Editing a minibinder against a bacterial NIPSNAP domain-containing protein

The target is a bacterial NIPSNAP domain-containing protein.

Target sequence: MLYLVYRLKLTPAAEADPRAFWNWAQEREKWFYEGLDTVLATRWTVRTVGSDVHTLEHTVTFADEAAWGRYRRRLAERSHDPAWEERRTEQGTWWQILDAALHSDPPVALGFDRPRGE

Starting binder sequence: VNFNGIEIRVELLPDAPNPDVVSLRVTVRGRPYRISMKNAPSMSDAEVERAVSDAVYAMFAESLEADLVEVIVREVLKVVREHRQ

Predicted structure:
């Protein structure tokens, strides 16, 4: 699979009103990914320990590079809709992208999950 | 360059992790971003263009309007092509 990984820094406005930010982020998850059917999953984590505490990591998962290519094309098409573009640009009031990367699965099977309630 | 009052600057960075990688600083509205991409000597012009587009879109597709992202692609591609010569 292919993983688009962002590291995000909250703006001072988001830091001053975290509840408003998280409510906005939950709504964004609904409308932003609506109809973007090549997106298999999203994941969000908050850094609580380490350098740059309280930065966010946001991962968007695709089957492969072709799926990511279709996603980019869909976003470009939507950018011509003024209503969509206005909603999308609101994200700049809440966060700044610090880094973006593409990761892929390793060439061998690695990783496991343990059932919690054995 | 200036696009509709938005300043864009693209600079090569000297600290690429190996000779088959190029790293750049892209400054948009005074905010710097670092992008890196594969840049092997054997890559065709089409492969270089795809690598540039992929790196720029990974960074900016969700945060900047498409017309501005395309301007950044062109500016990055110009710098990468000059570096390859």
């Amino acid at each position: 699979m292919l993983y688009l990984v962002y590291r995000l820094k909250l703006t001072p406005a988001a830091e001053a009103d975290p509840r408003a930010f998280w409510n906005w982020a939950q709504e964004r998850e609904k409308w932003f990914y609506e109809g973007l059917d090549t997106v298999l999953a999203t994941r969000w984590t908050v850094r609580t320990v380490g350098s740059d505490v309280h930065t966010l990591e946001h991962t968007v998962t695709f089957a492969d590079e072709a799926a990511w290519g279709r996603y980019r094309r869909r976003l470009a098409e939507r950018s011509h809709d003024p209503a969509w573009e206005e909603r999308r640009t609101e994200q700049g009031t809440w966060w700044q992208i610090l880094d973006a990367a593409l990761h892929s699965d390793p060439p061998v099977a690695l990783g496991f999950d343990r059932p919690r309630g054995e | 360059v200036n696009f509709n009052g938005i300043e864009i600057r693209v600079e090569l960075l000297p600290d690429a992790p190996n000779p088959d990688v190029v790293s750049l600083r892209v400054t948009v509205r005074g905010r710097p971003y670092r992008i890196s991409m594969k840049n092997a000597p054997s890559m065709s012009d089409a492969e270089v263009e795809r690598a540039v587009s992929d790196a720029v879109y990974a960074m900016f597709a969700e945060s900047l309007e498409a017309d501005l992202v395309e301007v950044i692609v062109r500016e990055v591609l110009k710098v990468v092509r000059e570096h390859r010569q």

Every structure and every change in binding described here is a computed prediction, not a measurement.

The first candidate is R31->K + E65->L. Binder R31, on strand 4, rests against target Q96, and binder E65, in a loop, lies near the like charge of target E85. Our model estimates that the pair greatly diminishes binding relative to the starting design, which remains the reference, the best design so far. The candidate cannot be placed reliably on the target. Leucine may suit these polar surroundings poorly, or lysine may not replace arginine, but the effects cannot be separated.

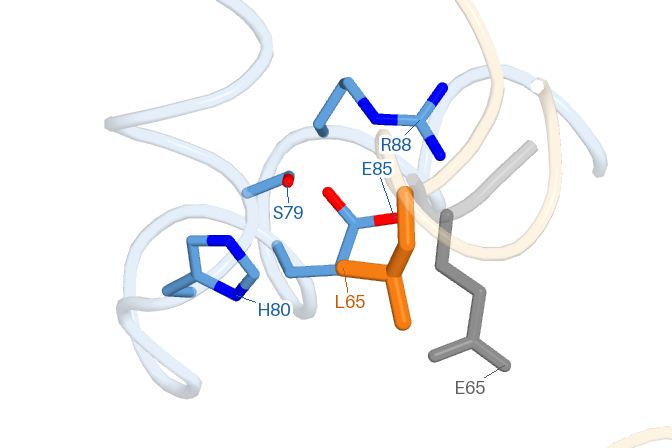
Binder E65->L near target S79, H80, E85 and R88, with the old side chain gray, the new one orange and target residues blue. Throughout, dashed lines are the polar contacts of just the one model drawn; the discussion ignores those that don't recur across predictions.

Next comes Y57->S, in binder helix 1, where the tyrosine lies against target R72. The computed verdict is a loss of binding, with no dependable bound structure. An aromatic ring offers arginine a broad surface to lean on, which the small serine probably cannot supply.

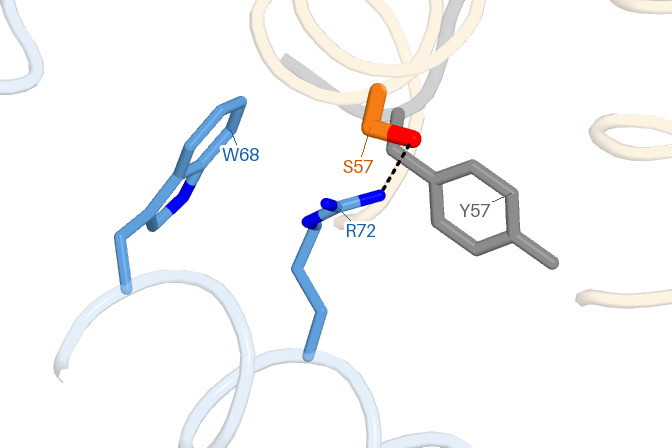
Binder Y57->S beside target W68 and R72.

A58->F changes the neighbouring residue, which touches target W68 and hydrogen-bonds through its backbone to target Y6. Once this edit is introduced, the predicted interaction weakens sharply, and the binder's placement becomes uncertain. The likely trouble is size: a phenyl ring in the space of a methyl group could hold the helix away from the target.

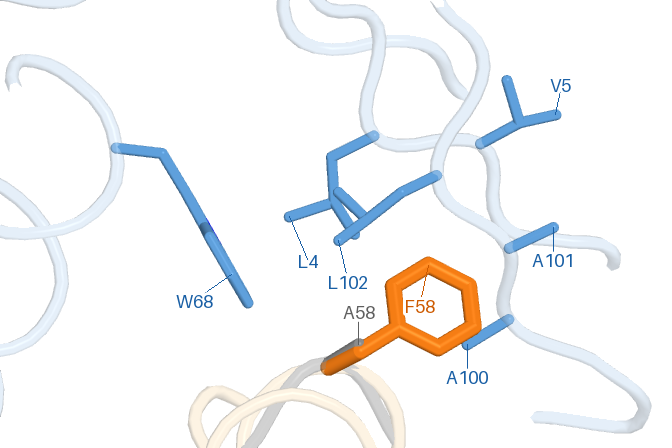
Binder A58->F, laid onto the earlier design's pose, among target L4, W68, A100 and L102.

R31->P replaces the binder arginine that meets target Q96. With this edit applied, binding is expected to be reduced. No trustworthy contacts emerge, but proline lacks both arginine's reach and a backbone amide hydrogen, so it may give up the contact and disturb the strand as well.

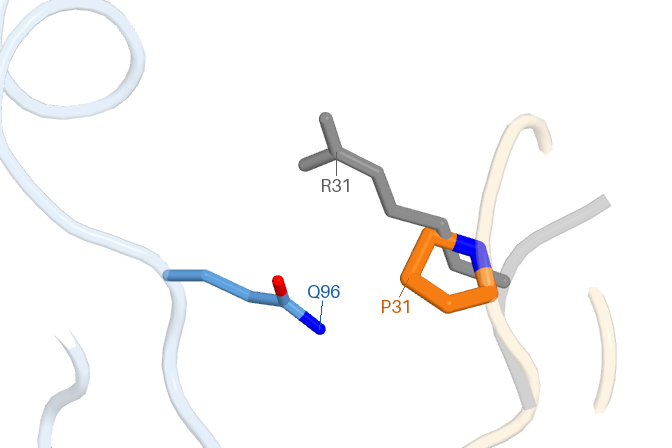
Binder R31->P beside target Q96.

E62->M + S63->F alters the end of helix 1. Binder E62 sits against target Y6 and F32, forms a salt bridge with R28 and hydrogen-bonds to Y71, while its backbone bonds to target R88 and Q91. The backbone of binder S63 also bonds to R88. Owing to these edits, the modelled complex weakens, and its geometry is unclear. Two nonpolar side chains may leave the target's polar groups without partners, though neither edit can be singled out.

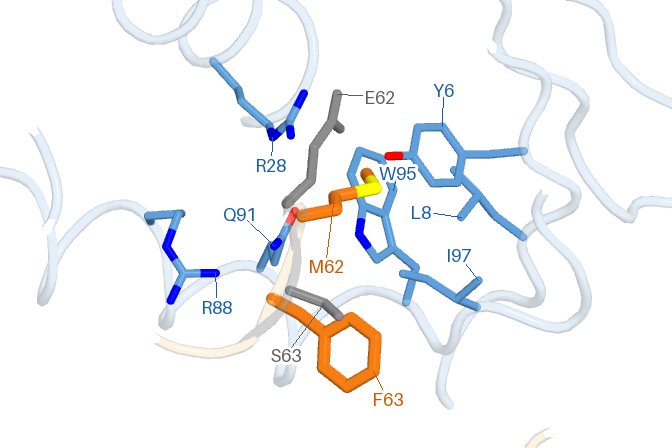
Binder E62->M + S63->F among target Y6, R28, R88, Q91 and I97.

E62->Y changes only that glutamate, the partner of target R28 and Y71. Our model estimates that it diminishes binding, and offers no reliable arrangement of the complex. Tyrosine can still form hydrogen bonds, but its bulky ring probably puts the polar group in the wrong place.

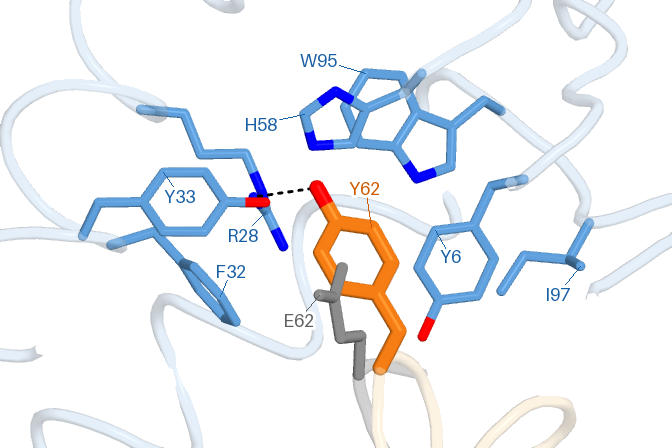
Binder E62->Y among target Y6, R28, F32 and Y33.

E62->I puts a branched hydrocarbon in the same spot, where glutamate meets target R28 and the rings of Y6 and F32. Once it is introduced, the predicted interaction weakens greatly, again without a settled structure. Taken with methionine and tyrosine, this suggests that the site prefers a slender side chain with a polar tip, despite its aromatic lining.

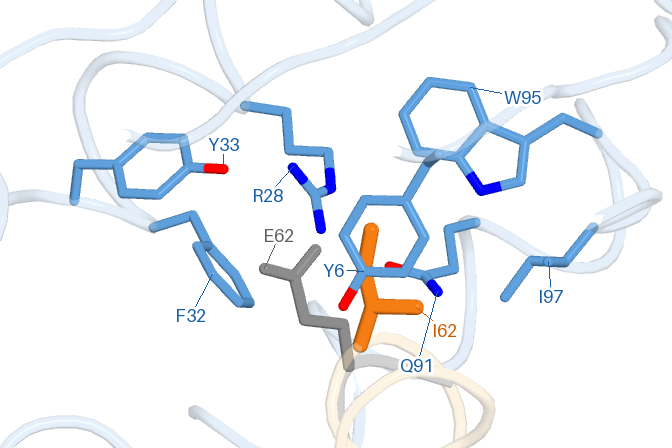
Binder E62->I among target Y6, R28, F32, Y33 and Q91.

S63->E replaces the binder serine whose backbone bonds to target R88. With this edit applied, predicted binding is enhanced. The glutamate keeps that bond, adds a hydrogen bond to target Q91 and lies against target I97. Its greater length seems to reach partners that serine cannot. This candidate becomes the reference, and S63->E is carried forward.

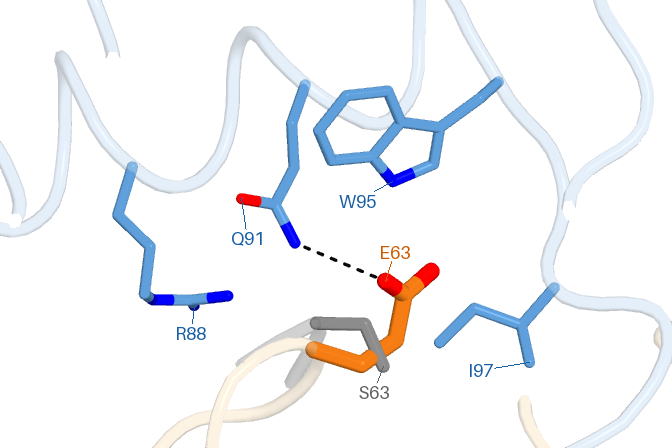
Binder S63->E with target R88, Q91, W95 and I97.

A66->T enlarges a residue of binder helix 2 that touches target A76. Owing to this edit, the modelled complex weakens. Threonine still touches A76, so the contacts do not explain the loss. One possibility is that threonine, which branches close to the backbone, suits a helix less well than alanine.

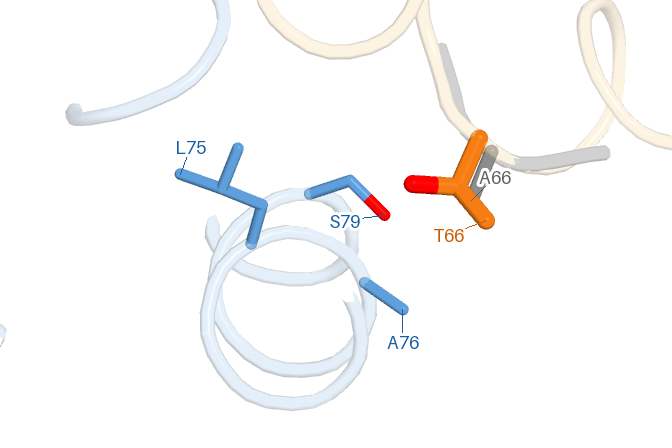
Binder A66->T beside target L75, A76 and S79.

M59->L edits helix 1 where the binder's methionine lies across target D99 and A100. Our model estimates that this diminishes binding. Leucine keeps the contact with A100 but loses D99, and binder A58 loses a contact it has with target L102 in the reference. The longer, flexible methionine probably follows this target strand more closely.

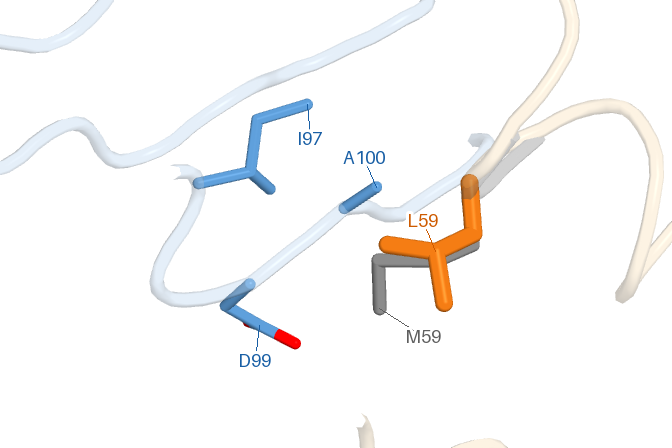
Binder M59->L against target I97, D99 and A100.

In D54->L + L64->S, the first edit replaces a helix 1 aspartate that touches target W68 and forms a salt bridge with target R72, close to the like charge of target E65. The second replaces a loop leucine that only grazes target R88. The computed verdict is a large loss, with no reliable placement. Removing the salt bridge is a plausible cause, but the loop leucine may also support the binder's own fold.

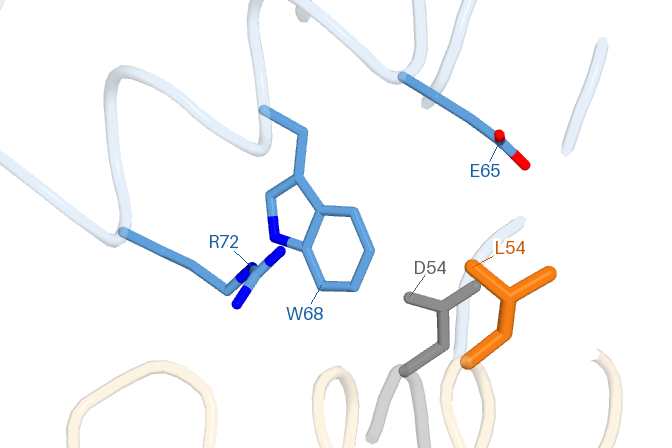
Binder D54->L with target E65, W68 and R72.

R50->K + E62->Q makes two conservative edits in helix 1. Binder R50 forms a salt bridge with target E65, and binder E62 forms one with target R28 amid the aromatic rings. Once both are introduced, the predicted interaction strengthens. Binder K50 keeps its salt bridge. Binder Q62 still rests on target Y6 and F32 and hydrogen-bonds to R28, Y71 and now Y33, while its backbone keeps the bond to Q91 but not to R88. Binder D54 gains a hydrogen bond to target W68 and takes over the contact with target L102 from binder A58.

Glutamine has nearly the shape of glutamate but can both donate and accept hydrogen bonds, which may suit this site. Neither edit is tested alone, so the credit cannot be assigned, although a charge at position 62 appears dispensable. Both edits pass into the new reference.

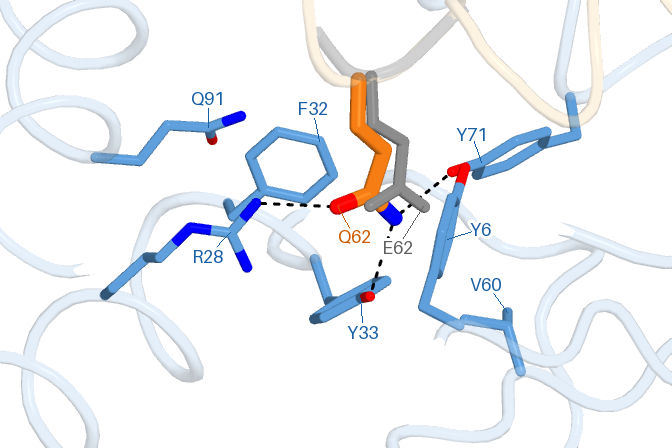
Binder E62->Q among target Y6, R28, F32, Y33, Y71 and Q91.

E65->N edits the binder's loop glutamate, which in the reference only brushes target S79, E85 and R88. With this edit applied, binding is predicted to be enhanced. The asparagine hydrogen-bonds to target E85 and to the backbone of target S79. It probably helps by turning a like-charged neighbour into a partner, whereas the earlier leucine removes the charge but offers no such bonds. E65->N joins the reference.

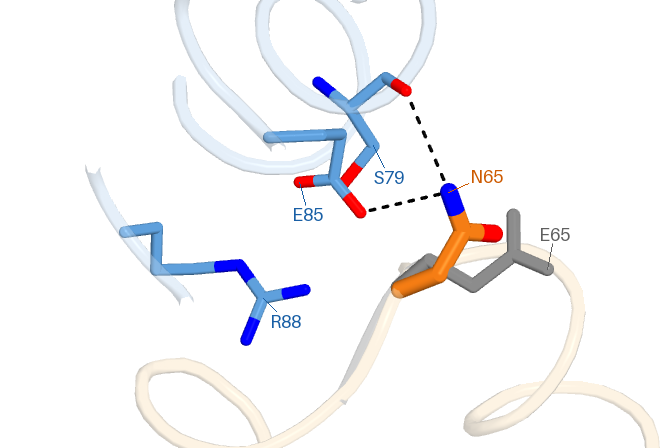
Binder E65->N with target S79, E85 and R88.

M59->Q + D67->N replaces the binder methionine lying on target D99 and A100, along with a helix 2 aspartate that scarcely reaches target H80. Owing to this pair, the modelled complex weakens greatly. Binder Q59 only skims target residues I97 to A100, and binder N67 remains marginal. Binder E63 also loses its hold on target Q91 and I97, and binder A66 loses a backbone hydrogen bond to target S79. A polar amide may be a poor substitute for methionine's packing, consistent with the leucine result, but D67->N could contribute too.

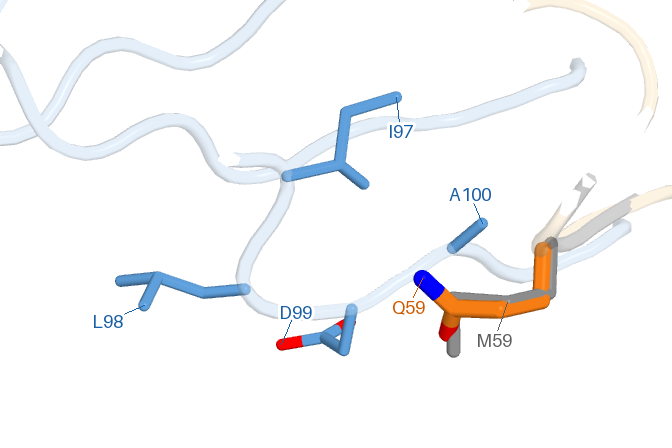
Binder M59->Q beside target I97, L98, D99 and A100.

D54->E + A58->R lengthens two helix 1 side chains. Binder D54 engages target W68, R72 and L102, and the backbone of binder A58 bonds to target Y6. Our model estimates that the pair greatly diminishes binding. Yet the arginine touches target L4, W68, A100 and A101 and bonds to the A100 backbone, and binder E63 and D67 gain hydrogen bonds to target W95 and H80, respectively.

Against those gains, binder E54 still touches W68 but loses the hydrogen bond to it, the R72 salt bridge and the L102 contact. Binder S53 loses its hydrogen bond to target R72, and binder Y57 comes off target W68. Either longer side chain may be shifting the helix, and the new contacts apparently do not repay those displaced.

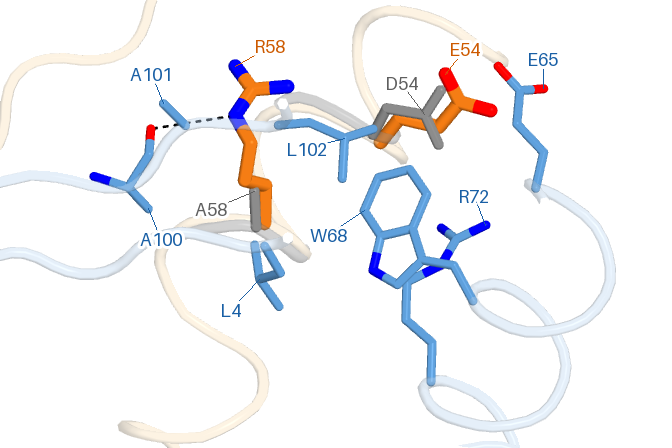
Binder D54->E + A58->R among target L4, W68, R72, A100 and L102.

A61->G trims a helix 1 alanine that makes only glancing contact with target L75. The computed verdict is a loss. Glycine has the same faint contact, while binder D54 trades its hydrogen bond to target W68 for simple packing and loses target L102. Glycine's flexibility may loosen the helix, with effects two turns away.

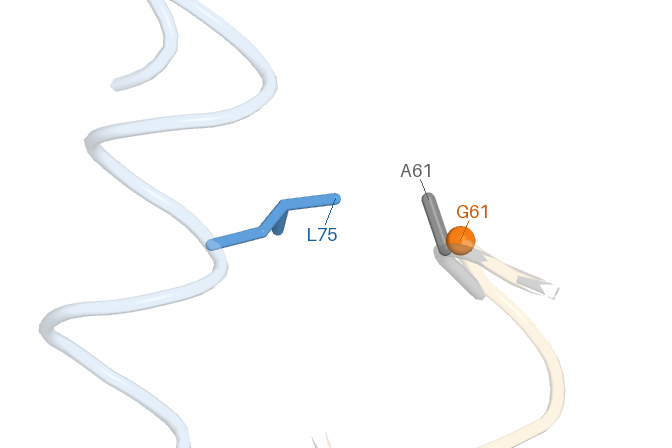
Binder A61->G beside target L75.

The best design overall carries R50->K + E62->Q + S63->E + E65->N. It is predicted to bind far better than the starting design, and its interface is modelled with confidence.

Final binder sequence: VNFNGIEIRVELLPDAPNPDVVSLRVTVRGRPYRISMKNAPSMSDAEVEKAVSDAVYAMFAQELNADLVEVIVREVLKVVREHRQ

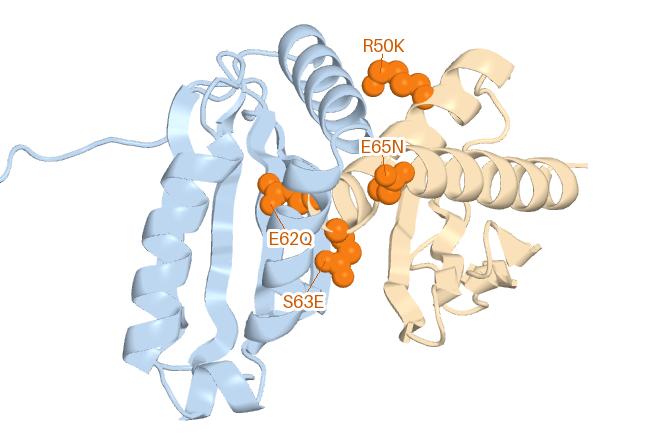
The whole final complex, with the target pale blue, the binder pale orange and the side chains that differ from the start as orange spheres.

For this target, the predictions favor an interface carried by binder helix 1 and the loop after it. Position 62 does best with a slender polar side chain, here glutamine, that lies against target Y6 and F32 and bonds to R28, Y33 and Y71. Glutamate is favored at binder position 63, reaching target Q91 and I97, and asparagine at 65, pairing with target S79 and E85. The best design also keeps a positive charge at binder position 50 facing target E65, binder S53, D54 and Y57 around target W68 and R72, methionine at 59 across target D99 and A100, and arginine at 31 against target Q96.

The predictions favor leaving alanine at binder positions 58, 61 and 66. They argue against bulk at 58, hydrophobic or aromatic side chains at 62, shrinking 57 to serine, and residues that may unsettle the binder's fold, such as proline in strand 4 or glycine in helix 1.